Biochemist: A phenylalanine on a loop of our target, a DUF192 domain-containing protein from Gammaproteobacteria, meets two helices of an 86-residue minibinder.

The target is: MGRWSSLLALLVATAATADACEPAESLMQLPETQIVLENAAGTRHNIMVRVATGREARATGFQGVCPDVVRDMAILFIFPGQYFGSFHMHNVLAPLDIAFADESGRVLAVKTMALYQPGQTSPTYEPGGPFVYALEAAAGRLRMLLGGSLGGRLLVPQGARQ

The starting binder is: MASDEEKQEYLEEFYKGVKEGTLSKEEQRELIKKAMEEQSDIVVEENVDEATEILREKLLSENISFAEFFKLAKKIFKEIAELAKQ

Predicted structure:
Amino acid sequence: MGRWSSLLALLVATAATADACEPAESLMQLPETQIVLENAAGTRHNIMVRVATGREARATGFQGVCPDVVRDMAILFIFPGQYFGSFHMHNVLAPLDIAFADESGRVLAVKTMALYQPGQTSPTYEPGGPFVYALEAAAGRLRMLLGGSLGGRLLVPQGARQ
Amino acid sequence: MASDEEKQEYLEEFYKGVKEGTLSKEEQRELIKKAMEEQSDIVVEENVDEATEILREKLLSENISFAEFFKLAKKIFKEIAELAKQ
Repeated sequence: MGRWSSLLALLVATAATADACEPAESLMQLPETQIVLENAAGTRHNIMVRVATGREARATGFQGVCPDVVRDMAILFIFPGQYFGSFHMHNVLAPLDIAFADESGRVLAVKTMALYQPGQTSPTYEPGGPFVYALEAAAGRLRMLLGGSLGGRLLVPQGARQ
Repeated sequence: MASDEEKQEYLEEFYKGVKEGTLSKEEQRELIKKAMEEQSDIVVEENVDEATEILREKLLSENISFAEFFKLAKKIFKEIAELAKQ
């Protein structure tokens, strides 16, 4: 008489391996500055931004950055001239808002960028024309501060353009 | 984050070089190949030749802005990449 009772239920490990998100050491090394967001009604909001003026910093963005860090941070992308390309969400771990602006700081569009899942066609985002500034922040934040796309402005200190 | 800076640089150099007559045909082709490689994982040599010829002819026959040229180039690269997947 040998009854082997397996007392251990099969533990179904949750399949999510903890993908270590990054505090984004390269992003933390970017210079910080205060910029002003002015909505169409003329209401102004001061925000702190990390400034991405190098090609590598602009290509890196919020890739792999922990959602907690994304929530509290904004990145101002500054291009050396008119930029005709687009933005993407590949390897970004939290949804974002983006505001595009021309050389004078006039806001051209504000869009929400959803999370990109591996295996999906990667959507890209652009304002429908060239721009010089892009501002990324956590989803909802720029829409709240700027409203729609018409009449808003980014007031960028001249020193940040370096 | 930005996705097209190198592609724009190659296409700006092509645009300027074709309009000014400062690039050899081989140099033109290499710029288009590099720009296509920024947009697609698979780049076939015959498709590079075709894209280069279409874009060169457009610039030589019409006075289009870089904005119009960039949009055309992205469209042509996409259409050629779609055919390669059939």

Structural biologist: That is target F84, and the binder's N-terminus lies beside the same loop. All structures and binding outcomes here are computed, with no experiment behind them. Each candidate alters the template, meaning the best binder so far.

Biochemist: What does S3V do in the binder's N-terminal loop?

Structural biologist: Predicted binding is about unchanged, so the template stays. Valine loses serine's side-chain hydrogen bonds to target S86, but keeps the backbone pairing and rests against S86 and H88.

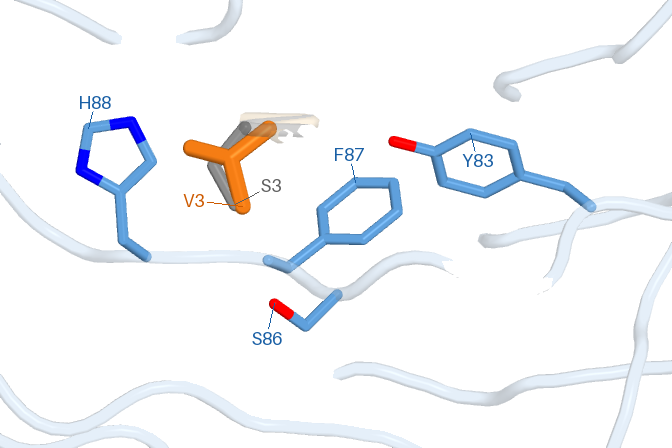
S3V with target Y83, S86 and H88, showing the old side chain in gray, the new in orange and the target in blue. The close-ups each come from a single predicted structure, whose polar contacts are dashed; a bond that most other predictions lack is treated as absent in the text.

Biochemist: And Q8I, in helix 1?

Structural biologist: It is expected to hurt badly. Glutamine hydrogen-bonds to the backbone of target Q82 and F84. Isoleucine's side chain cannot, which may be why no reliable pose emerges.

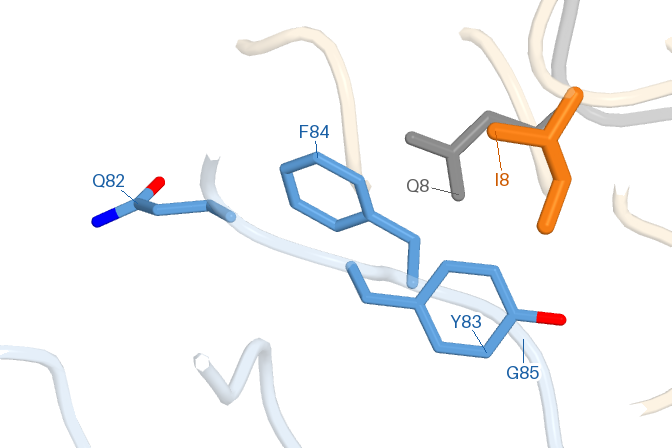
Q8I beside target Q82, Y83 and F84.

Biochemist: What about D4L with E5Y, where helix 1 begins?

Structural biologist: The pair is predicted to impair binding severely, leaving the placement uncertain. Binder D4 hydrogen-bonds to target S86, and E5 forms salt bridges with target R55 and R58. Losing either carboxylate could be responsible.

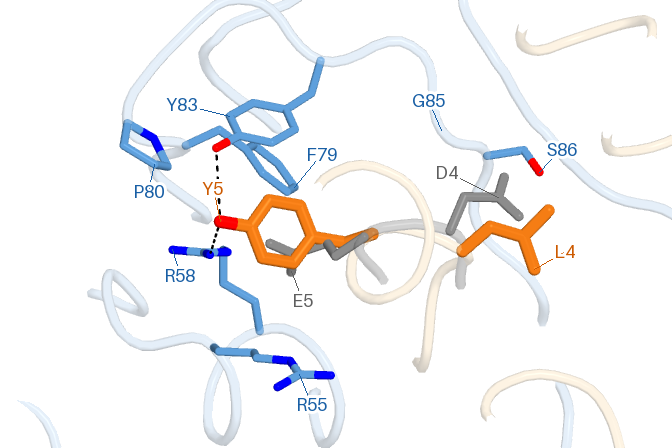
D4L and E5Y near target R55, R58, Y83 and S86.

Biochemist: And E5S alone?

Structural biologist: That is also expected to hurt greatly, with no dependable pose. Serine is neutral and short, so it probably forfeits both the salt bridges and the packing against target F79 and Y83.

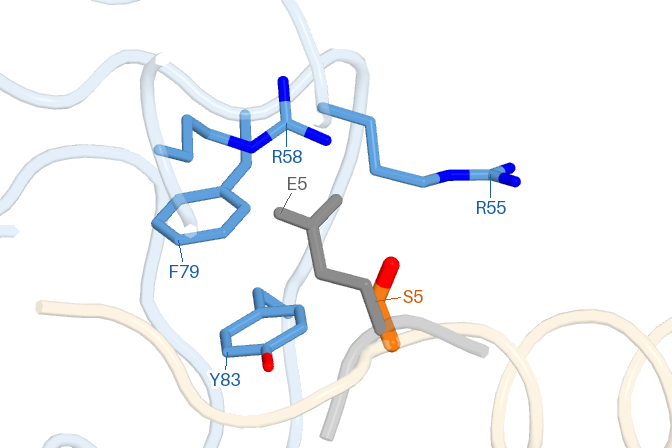
E5S with target R55, R58, F79 and Y83.

Biochemist: How does E9D fare, a helical turn along?

Structural biologist: It is predicted to improve binding and joins the template. The shorter acid keeps the salt bridge to target R55, while binder M1 gains contact with target F77 and a few nearby contacts drop away. The N-terminus may sit better, though the cause is unclear.

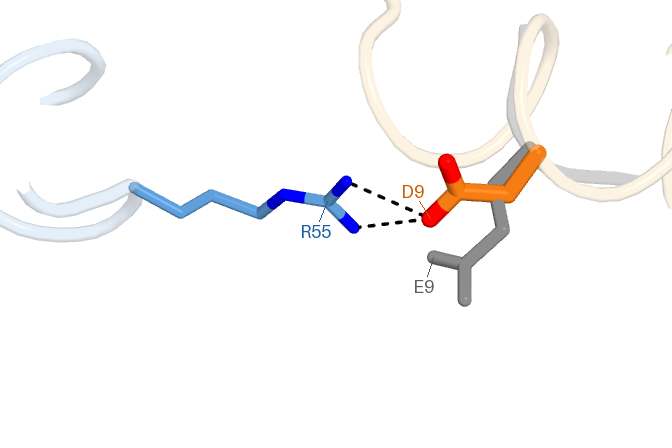
E9D beside target R55.

Biochemist: What does S3V do on this template?

Structural biologist: Predicted binding holds level, and serine stays. Packing against target S86, F87 and H88 seems to offset the lost hydroxyl.

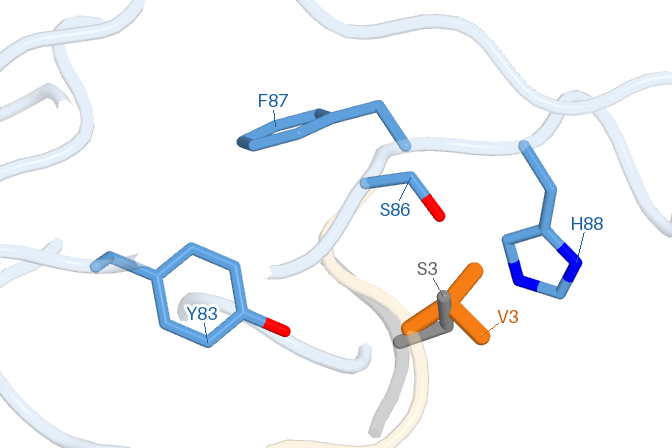
S3V among target Y83, S86, F87 and H88.

Biochemist: Suppose A2Y comes with F66L, in helix 4?

Structural biologist: Together they are predicted to diminish binding. Alanine pairs with the backbone of target R58 and nestles against F79 and F87, whereas tyrosine touches only target A59, perhaps for lack of room. Leucine also loses phenylalanine's contact with target F84, so either swap may contribute.

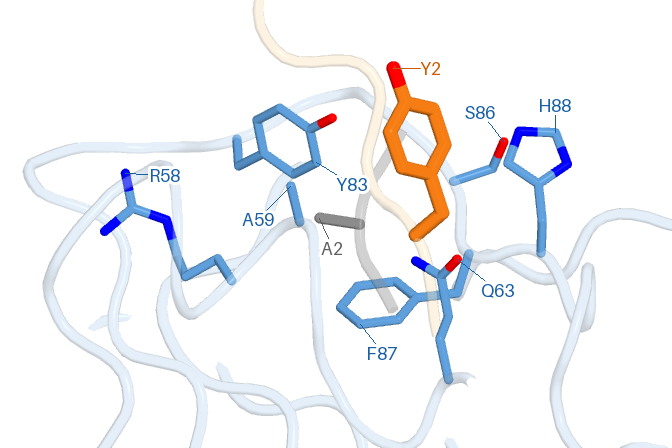
A2Y near target R58, A59 and F87.

Biochemist: And A2L with F66W?

Structural biologist: This candidate is expected to hurt sharply, and it has no trustworthy pose. Extra bulk might crowd alanine's niche or the contact with target F84.

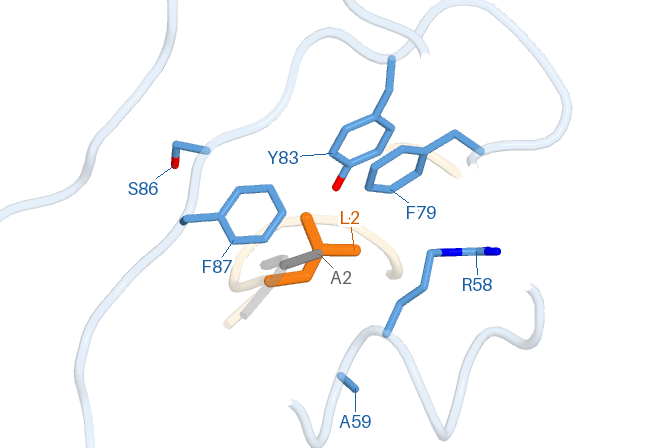
A2L near target R58, F79 and F87.

Biochemist: What about M1G at the tip, with F70W in helix 4?

Structural biologist: They are predicted to boost binding, and both carry forward. Glycine gives up methionine's packing but retains backbone hydrogen bonds to target H88 and E136. Tryptophan still lies against target F84, adding a hydrogen bond to its backbone and contact with G85. The indole NH plausibly helps, but neither swap is isolated.

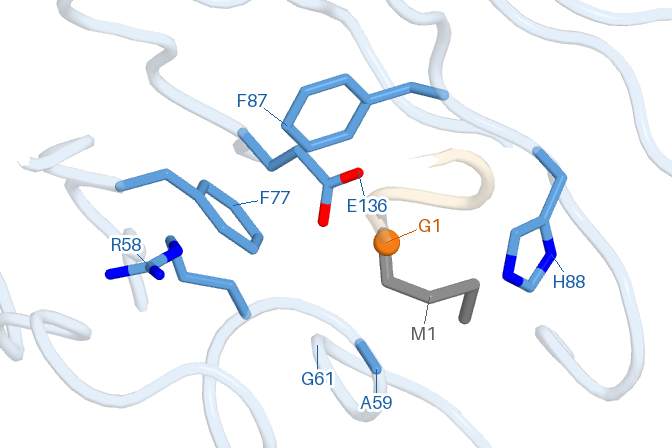
M1G with target A59, F77, H88 and E136.

Biochemist: How about F66I?

Structural biologist: It is predicted to impair binding. Both side chains touch target F84, so the contacts don't explain the drop; ring against ring may simply fit better.

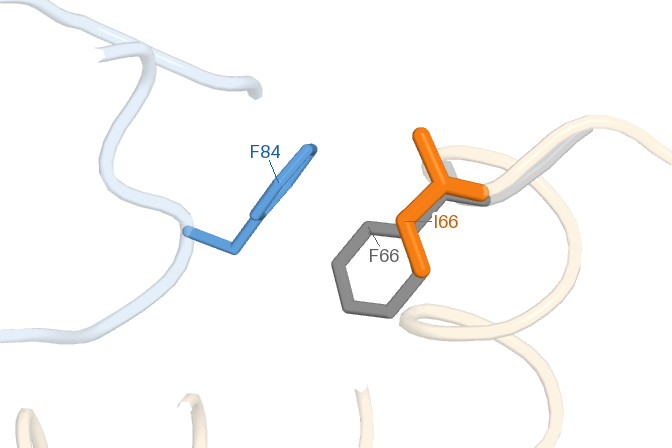
F66I beside target F84.

Biochemist: And S3Y with E12A, in helix 1?

Structural biologist: Those are expected to hurt heavily, and no convincing pose results. Binder E12 has no stable target contact, so the likelier culprit is a large ring replacing the serine bonded to target S86.

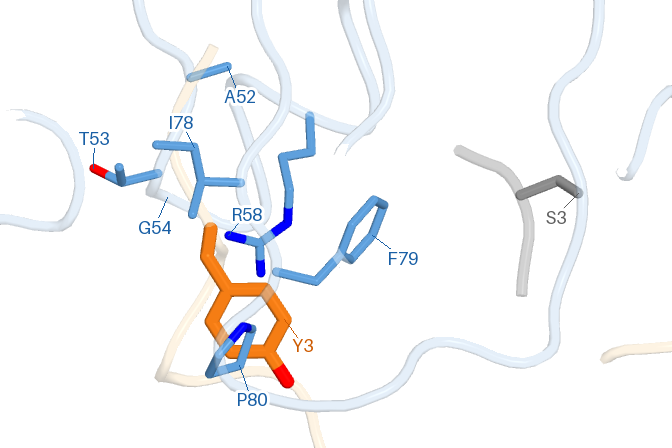
S3Y laid onto the earlier design's pose, near target R58, I78 and F79.

Biochemist: What happens with G1I and W70I?

Structural biologist: They are predicted to diminish binding greatly. Binder I1 adds packing against target A59, T60, Q63, H88 and V92, while I70 loses the hydrogen bond to target F84 and contact with G85. Bulk at the tip, loss of the indole or both could be to blame.

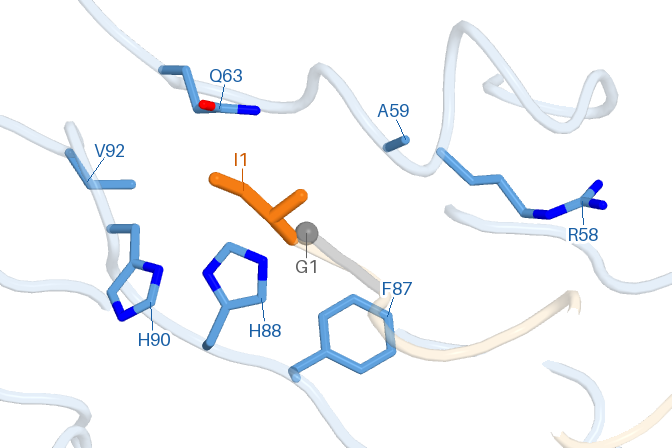
G1I among target A59, Q63, H88 and V92.

Biochemist: And S3V combined with L59I, in helix 3?

Structural biologist: This candidate is predicted to improve binding and becomes the template. The N-terminus slips by one residue. Valine leaves serine's partner, target S86, for alanine's former niche against target R58, F79, Y83 and F87. Binder A2 takes over G1's backbone pairing with target H88. Glycine may permit a shift that methionine prevented earlier, although binder I59, with no lasting target contact, could contribute indirectly.

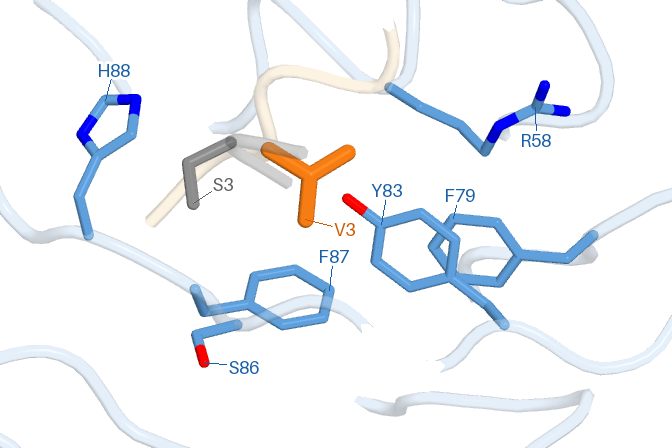
S3V with target R58, F79, Y83 and F87.

Biochemist: What of E5L with K74L, in helix 4?

Structural biologist: The two are expected to hurt badly, with no reliable placement. Binder E5 forms a salt bridge with target R58, and binder K74 with target E126. Leucine can supply neither.

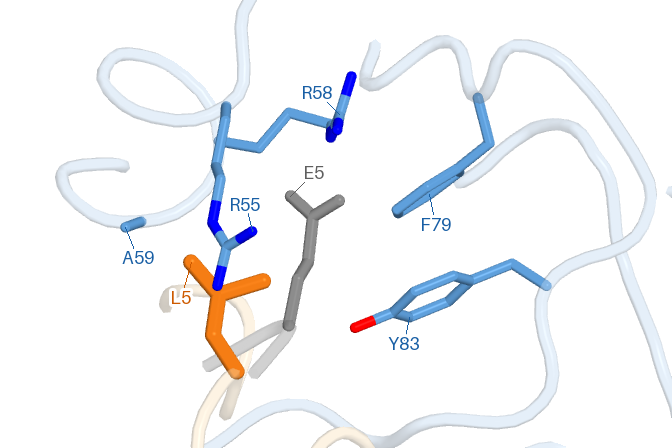
E5L near target R55, R58, F79 and Y83.

Biochemist: And I42L in a loop, with E53K in helix 3?

Structural biologist: They are predicted to impair binding severely. Neither position steadily touches the target before or after, yet binder D4, Q8 and W70 each lose a contact. The effect is presumably indirect, and its route is unclear.

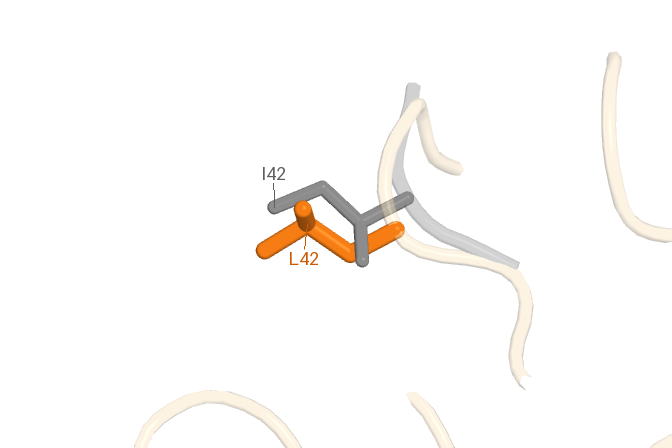
I42L with the old binder laid onto the new pose and no target residue close enough to draw.

Biochemist: Which design is best overall?

Structural biologist: The one carrying M1G, S3V, E9D, L59I and F70W, which together are predicted to improve binding greatly over the start, with a confidently modelled interface.

Its sequence is: GAVDEEKQDYLEEFYKGVKEGTLSKEEQRELIKKAMEEQSDIVVEENVDEATEILREKILSENISFAEFWKLAKKIFKEIAELAKQ

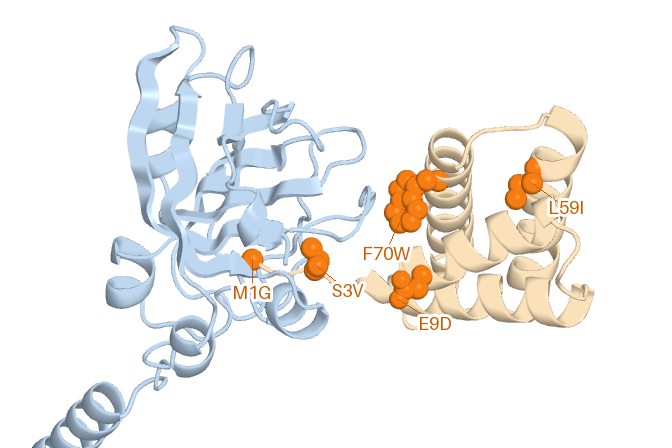
The final complex, with the target pale blue, the binder pale orange and side chains that differ from the start as orange spheres.

Biochemist: So what does this target want from a binder?

Structural biologist: The predictions favor a compact G1, A2, V3 tip whose backbone bonds to target E136, H88 and R58, with valine in the aromatic niche. On helix 1, they favor acidic E5 and D9 facing target R58 and R55, and the Q8 amide bonding to the target loop's backbone. On helix 4, they favor aromatic F66 and W70 around target F84, with K74 opposite target E126.

They argue against removing the acid at binder position 5, the amide at 8 or the ring at 66. Large side chains at positions 1 to 3 also look risky, though that evidence comes from paired swaps, and even positions away from the interface cannot be assumed free to change.